The target is a Knr4/Smi1-like domain-containing protein from Actinokineospora.

Target sequence: MRDDVDDFFDLFEAKIRQWRPDGAFAGLTDAEIEAVRAAQGVSALPAYYIGFLRRMGREAGAFLVGTDIFHPRILEVPEGARELLAENDESHLLPDGAVVFALHQGYMAYWFDPNPTDNPRVHLYVEGRDAVREWPSFTEFLLDELAG

Starting binder sequence: RKLRSTYLKELLKRLGIEVPEDAEAEEVGEAIKKYLEEDGTEEIKKEIKSYFEKHKESKYHAEIYEIIKEELE

Predicted structure:
Amino acid sequence: MRDDVDDFFDLFEAKIRQWRPDGAFAGLTDAEIEAVRAAQGVSALPAYYIGFLRRMGREAGAFLVGTDIFHPRILEVPEGARELLAENDESHLLPDGAVVFALHQGYMAYWFDPNPTDNPRVHLYVEGRDAVREWPSFTEFLLDELAG
Amino acid sequence: RKLRSTYLKELLKRLGIEVPEDAEAEEVGEAIKKYLEEDGTEEIKKEIKSYFEKHKESKYHAEIYEIIKEELE
């Protein structure tokens, strides 16, 4: 039985192909997704994030090229984000138990709050900015990133 | 500040520019500046200028840009 996660990613992959028809989607195995969970130090990942990883967690065509969001780089992202915030004396902004799912160019960190819902709010820290930006959900974040 | 950008690491590797693993922005900037002075084509200069202008909010990238901007003309 298809669920809302599969429906979203069917649509989202079609949007990526409409934007850039070339390129491959490559997802992660169950073992690789477990490694992502373990690297985050959390008991579970959000269902929509698991959907992303399973469908395009290794490669998503031209989408998000240049962002550390794909395997295997994603395994190092939580540590890199903590270092980034510590270097700026802002470690308090990144809660223990957060799922840090992307690090863009070494200065932009994205995360879900601890104990996230299936389609959680996204926070963005940018080195040098005064305020953390937010999206109401991971799927809204993905759509906004594709729109550019 | 440490070199964390995957794209910048790949760019340096593509151009044959060697820097320490945890290179500071000044070291990366001087290495790129030397490369541009000796081997910089107009195509490469445009690519590098576009990249650093896109990431000017990053303190690390901004420091590099200040070092190399004269070579990017």

All structures and binding effects described here are predictions from modelled interfaces, not measurements.

## Variant 1: H55->P

Consider H55->P, in the binder's third helix. The starting design has no reliable placement on the target, so H55 has no assignable partner. Relative to the start, predicted affinity is lowered. The variant cannot be placed either, so contacts offer no explanation, though proline lacks a backbone NH and may disturb the helix. H55 stays.

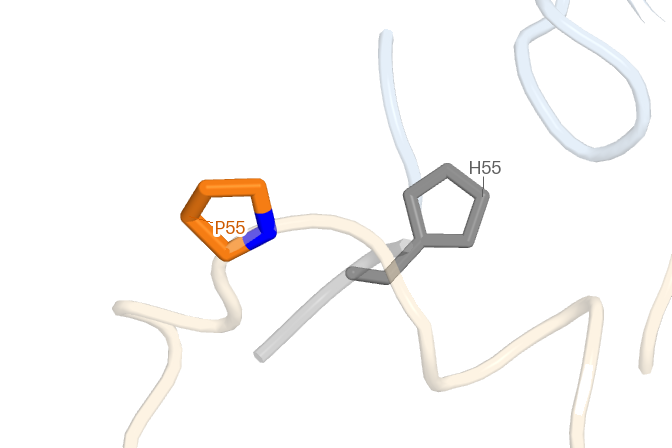
H55->P, with the old binder laid onto the new pose and no target residue near enough to draw; close-ups show the old side chain in gray, the new in orange and target residues in blue. The close-ups each come from a single predicted structure, whose polar contacts are dashed; the discussion ignores those that don't recur across predictions.

## Variant 2: K59->R

K59, in the binder's fourth helix, likewise has no dependable contacts. The K59->R variant, modelled with the target, is seemingly no different as a binder. Its placement remains uncertain, and exchanging one long positive side chain for another may simply change little. K59 is retained.

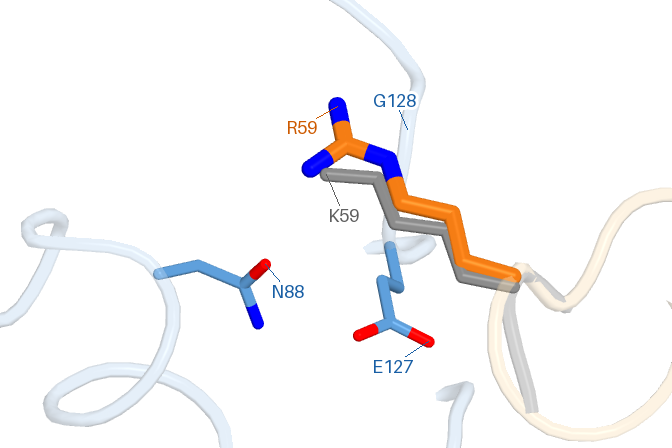
K59->R, with target residues N88, E127 and G128.

## Variant 3: R1->G

R1->G removes the side chain at the binder's N-terminus, which has no established partner. It leaves an about equally good binder in the prediction. With neither version convincingly docked, this says little about what the arginine could contribute. The starting design stands.

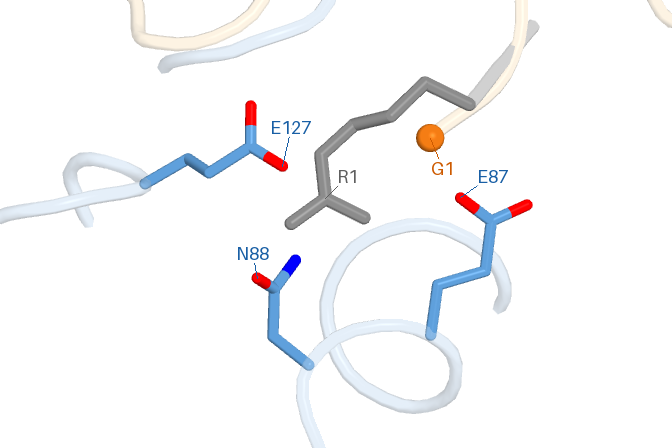
R1->G, with target residues E87, N88 and E127.

## Variant 4: K9->R

The binder is altered by K9->R in its first helix, where the lysine has no trustworthy contacts. Its predicted grip on the target is thereby tightened.

A credible pose now emerges, with R9 close to the target's R73. Like charges normally repel, so this contact does not readily explain the gain. Arginine's flat guanidinium group can stack against another in a way lysine cannot, which is one possible reason. This variant becomes the best design so far.

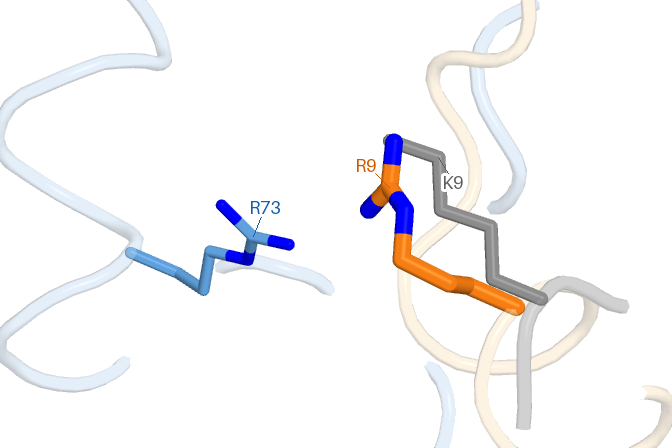
K9->R, with target residue R73.

## Variant 5: Y7->A

Consider Y7->A, which trims a first-helix tyrosine lying against the target's G66 and Q105. Relative to the best design so far, computed affinity is sharply lowered, and the binder loses its defined placement. Glycine leaves the target's backbone exposed, and a broad ring can probably cover that surface where a methyl group cannot. Y7 stays.

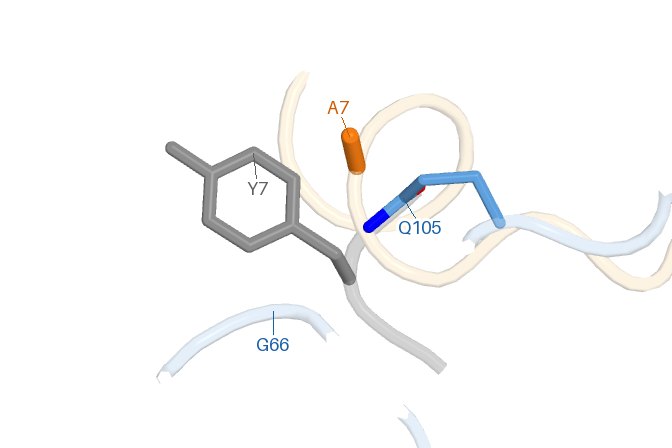
Y7->A, with target residues G66 and Q105.

## Variant 6: S5->N

S5, in the binder's N-terminal loop, rests against the target's Q105 and hydrogen-bonds to it. The modelled S5->N variant is seemingly a weaker binder.

N5 keeps those interactions and adds a hydrogen bond to the backbone of Q105, while the binder's R4 gains packing against the target's L103. These apparently helpful contacts do not account for the decline. The replacement is not carried forward here.

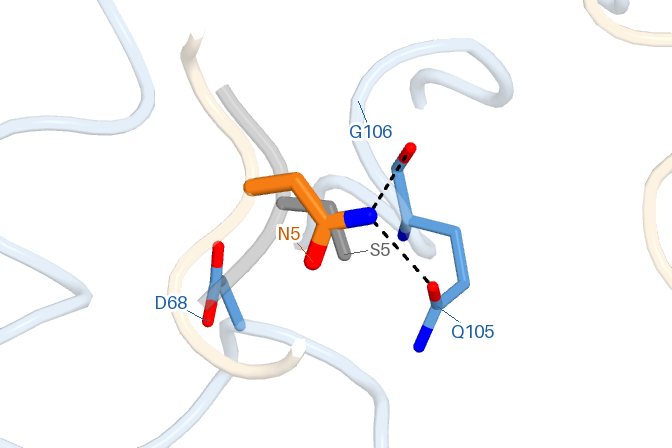
S5->N, with target residues D68, Q105 and G106.

## Variant 7: R9->Q

R9->Q removes the positive charge beside the target's R73. It leaves the binder with weaker predicted binding, although Q9 forms a hydrogen bond to R73. Since arginine outperforms both lysine and glutamine, its particular shape may matter more than charge alone, but the contacts do not settle this. R9 is kept.

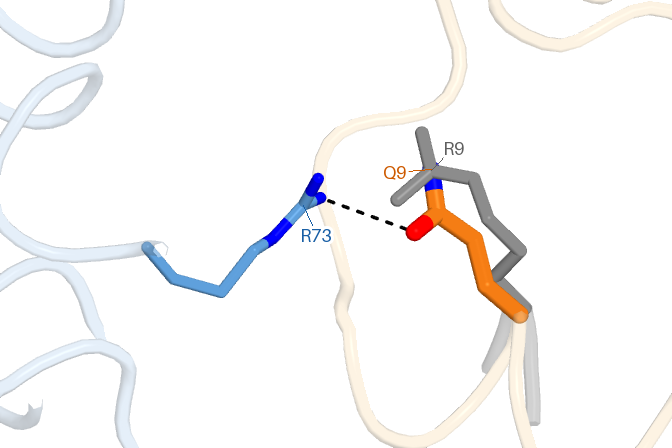
R9->Q, with target residue R73.

## Variant 8: R1->Y

The binder is altered by R1->Y, at an arginine that now forms a salt bridge with the target's E127. Its expected grip is loosened, and the pose becomes unreliable. Tyrosine cannot supply that charge pairing, which probably explains the loss. Glycine's neutral result at this position came in a design with no established pose to lose. R1 stays.

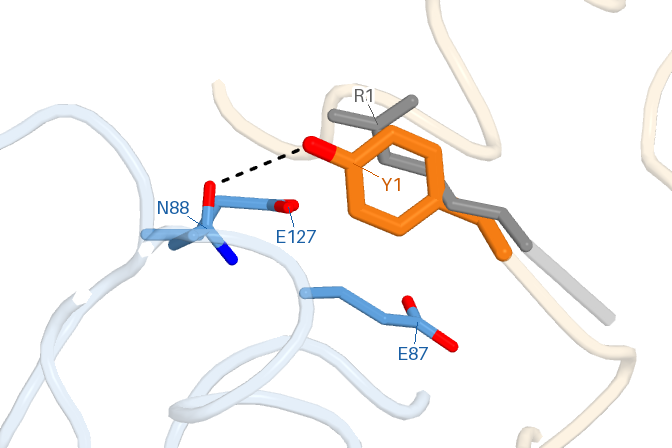
R1->Y, with target residues E87, N88 and E127.

## Variant 9: K2->I

Consider K2->I, in the N-terminal loop, where the lysine makes a salt bridge with E83 on a target helix. Predicted affinity falls far below that of the best design so far, and no convincing placement remains. A branched hydrocarbon offers nothing to a carboxylate, so the loop plausibly loses an electrostatic tether. K2 is retained.

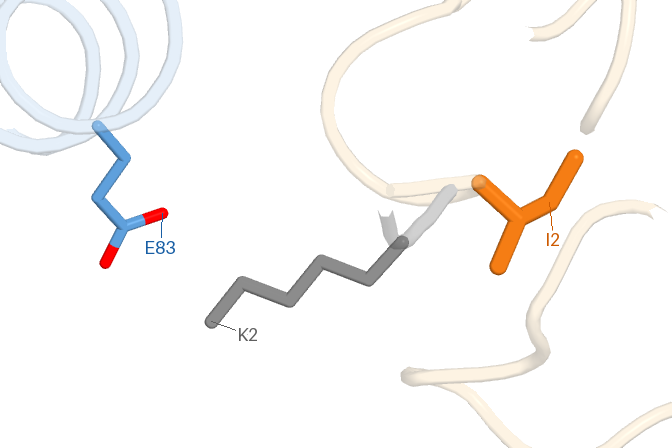
K2->I, with the variant laid onto the earlier design's pose and target residue E83 shown.

## Variant 10: E57->S

E57, in the loop between the binder's third and fourth helices, lies against the target's Y107 and forms a salt bridge with its R129. The E57->S variant, modelled in the complex, is seemingly a stronger binder.

S57 gives up those contacts for a hydrogen bond to the backbone of the target's E127, and the binder's R1 gains packing against the target's E87. A short, neutral side chain may let this loop approach more closely without bringing a negative charge toward E127. The best design so far now carries K9->R and E57->S.

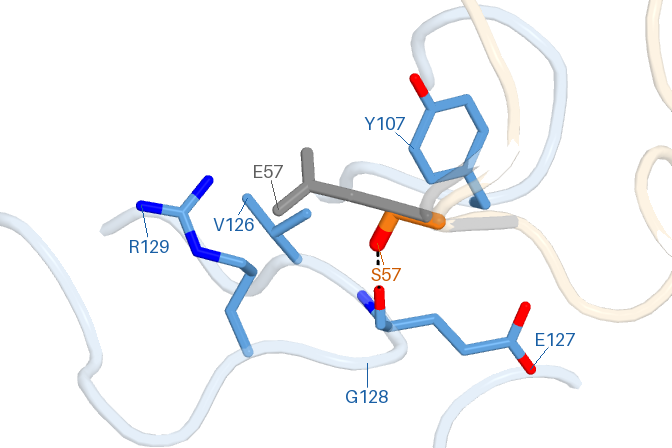
E57->S, with target residues Y107, V126, E127, G128 and R129.

## Variant 11: K2->Q

K2->Q puts a neutral amide in place of the lysine paired with the target's E83. It leaves a much weaker binder in the prediction, without a dependable pose. Polar glutamine fares poorly just as nonpolar isoleucine does, suggesting that the positive charge is what matters at this stage. K2 stays.

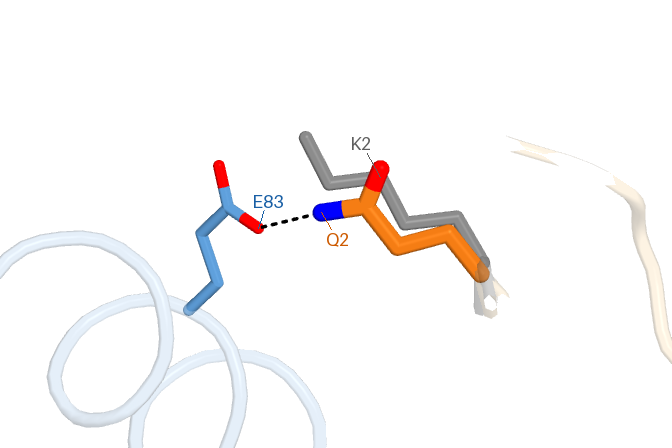
K2->Q, with target residue E83.

## Variant 12: Y51->F

The binder is altered by Y51->F, which removes the hydroxyl from a third-helix tyrosine that hydrogen-bonds to and leans on the target's Q105. Its computed grip is greatly loosened.

F51 only grazes Q105. The binder's R4 trades packing on the target's G80 for G106, and Y7 leaves G66 while gaining a backbone hydrogen bond to Q105. The binder's S58 gains a hydrogen bond to the target's E127. The missing hydroxyl probably helps hold the surrounding interface in register, so Y51 is kept.

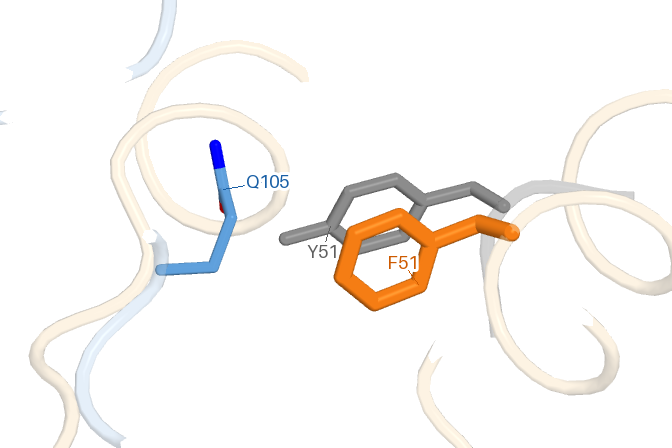
Y51->F, with target residue Q105.

## Variant 13: S58->I

Consider S58->I, at a small loop residue tucked against the target's Y107. Relative to the best design so far, predicted affinity is greatly lowered.

I58 touches the target's Q105, Y107 and M108, but the pose shifts. The binder's K2 and R4 gain backbone hydrogen bonds to Y107, and R4 moves its packing from G80 to G106. The binder's R1 no longer rests on E87, and its T6 loses a hydrogen bond to D68. The added bulk seems to be accommodated only by displacing the binder. S58 stays.

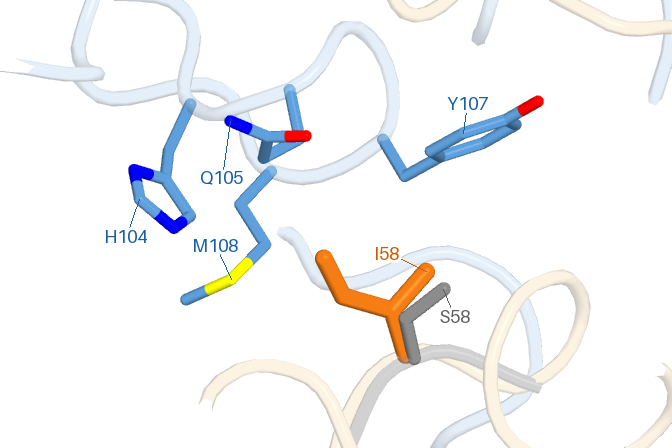
S58->I, with the old binder laid onto the new pose and target residues H104, Q105, Y107 and M108 shown.

## Variant 14: S5->K

S5 still packs against and hydrogen-bonds to the target's Q105. The S5->K variant is seemingly a far weaker binder in the model. K5 keeps the packing but loses the hydrogen bond, probably because its amine sits at the end of too long a chain to pair with so close a neighbour. The replacement is dropped.

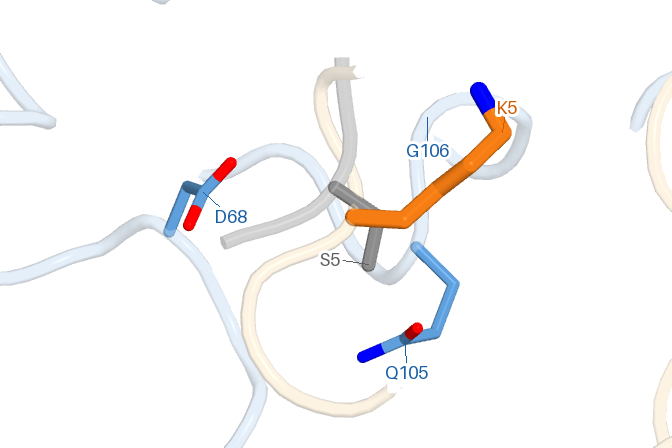
S5->K, with target residues D68, Q105 and G106.

## Variant 15: S5->Q

S5->Q replaces the same serine, hydrogen-bonded to the target's Q105, with a longer, neutral side chain. It leaves predicted binding much weaker.

Q5 packs on Q105 and bonds to its backbone, but the bond to its side chain is gone. The binder's H61 gains contact with the target's Y107, while its Y7 comes away from G66. Glutamine's length may push the neighbouring residues out of position. S5 is retained.

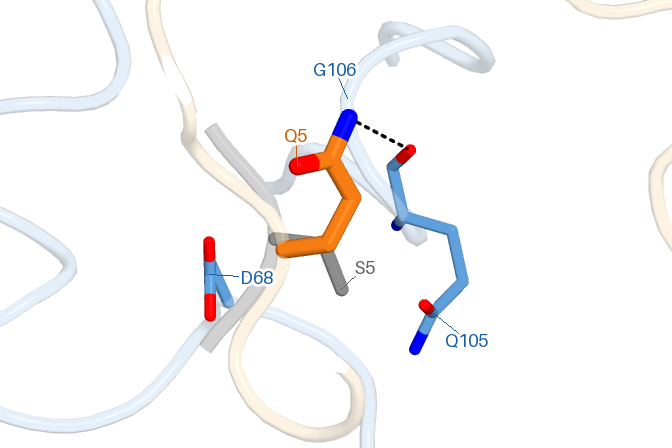
S5->Q, with target residues D68, Q105 and G106.

## Variant 16: S5->N

The binder is altered by S5->N, this time with serine at position 57. The outgoing S5 touches and hydrogen-bonds to the target's Q105. The predicted grip is greatly tightened.

N5 packs on Q105 and bonds to both its side chain and its backbone. The binder's R4 gains a salt bridge with the target's E79, Y7 forms a backbone-to-backbone hydrogen bond with G66, and S57 settles against G128.

N5 made the same contacts in variant 6, where predicted binding fell, and the two sequences differ only by E57->S. A plausible reading is that asparagine helps only when the shorter residue at 57 lets the surrounding interface close up. S5->N joins K9->R and E57->S in the best design so far.

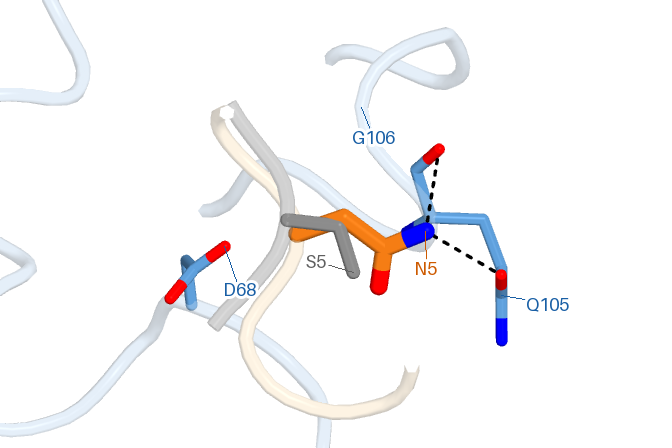
S5->N in the design carrying S57, with target residues D68, Q105 and G106.

## Variant 17: N5->V

Consider N5->V, which removes the amide nestled against the target's Q105 and bonded to its backbone and side chain. Expected affinity is sharply lowered, and the binder can no longer be placed with confidence. Valine is compact but its side chain cannot hydrogen-bond, so small size alone appears insufficient. N5 stays.

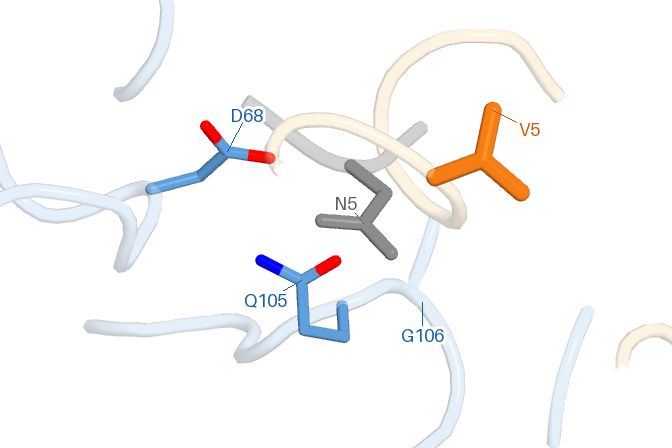
N5->V, with target residues D68, Q105 and G106.

## Variant 18: S58->Y

The binder's S58 lies against the target's Y107. Modelled with the target, the S58->Y variant is seemingly a much weaker binder, and it has no settled pose. Aromatic rings can stack, but this result and that of isoleucine both suggest too little room for a large side chain. S58 is kept.

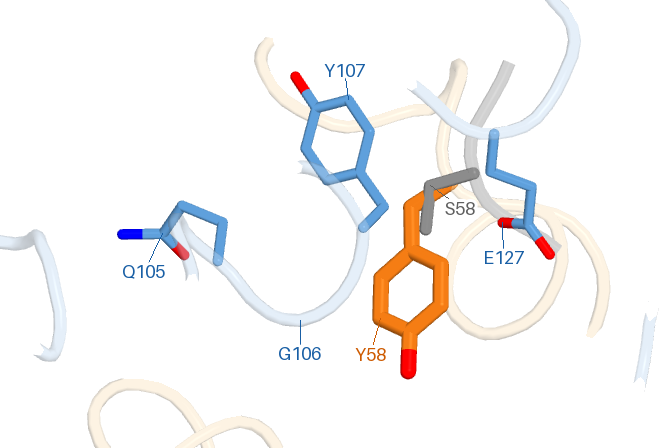
S58->Y, with target residues Q105, G106, Y107 and E127.

## Variant 19: Y7->Q

Y7->Q replaces the tyrosine that covers the target's G66 and bonds to it backbone to backbone. It leaves a far weaker binder by prediction, with its placement in doubt. Glutamine has the same backbone groups, so the ring is probably what holds this segment against the target, consistent with the alanine result. Y7 stays.

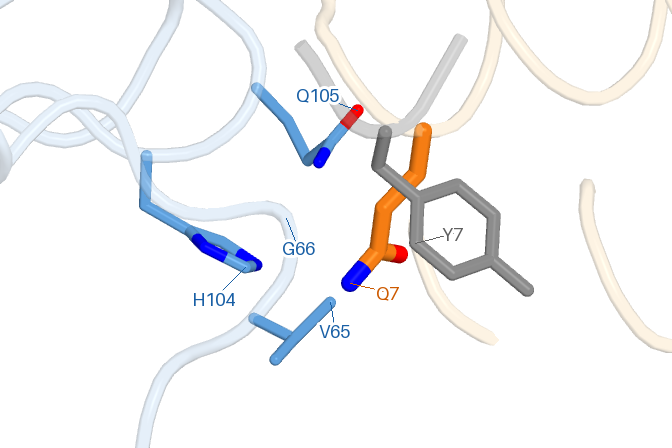
Y7->Q, with target residues V65, G66, H104 and Q105.

## What the predictions favor

The best design overall is variant 16, carrying S5->N, K9->R and E57->S. Its predicted binding is far better than that of the start, and its modelled interface is well defined.

Final binder sequence: RKLRNTYLRELLKRLGIEVPEDAEAEEVGEAIKKYLEEDGTEEIKKEIKSYFEKHKSSKYHAEIYEIIKEELE

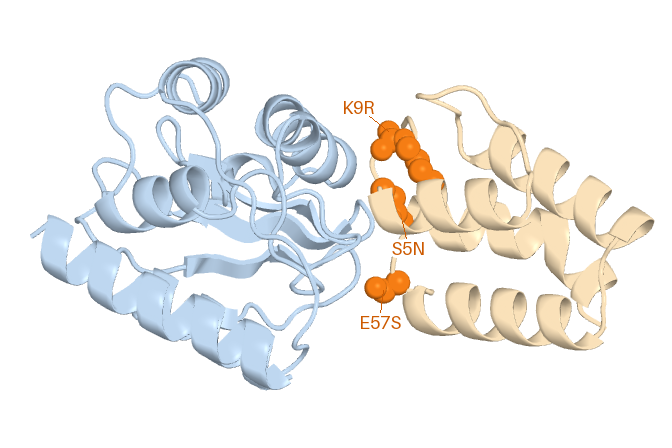
The final complex, with the target in pale blue, the binder in pale orange and side chains that differ from the start as orange spheres.

The predictions favor a snug polar fit around the target's Q105, which receives hydrogen bonds from the binder's N5, Y51 and H61. Position 5 does best with asparagine, provided serine is at 57, and position 51 needs its tyrosine hydroxyl. Nearby, the binder's Y7 covers the target's G66 and its T6 bonds to D68.

The target's acidic residues favor a positive N-terminus. The binder's R1 pairs with E87 and E127, and R4 with E79 and E83. Lysine is preferred at position 2, although its earlier salt bridge to E83 is absent from the final model. Beside the target's R73, arginine is the best residue tested at position 9 despite the like charge, with the binder's E21 supplying a salt bridge to R73.

Along the target's Y107, E127 and G128, small side chains are favored at binder positions 57 and 58. They are flanked by H55, which bonds to Y107, and K59, which bonds to N88 and E127.

The changes to avoid, by these predictions, are bulk at 58, long or nonpolar side chains at 5, loss of the ring at 7 or the hydroxyl at 51, proline at 55, and loss of positive charge at 1 or 2 once the binder is docked. An added contact is no assurance of better predicted binding, and a replacement that loses in one sequence can win after another position changes.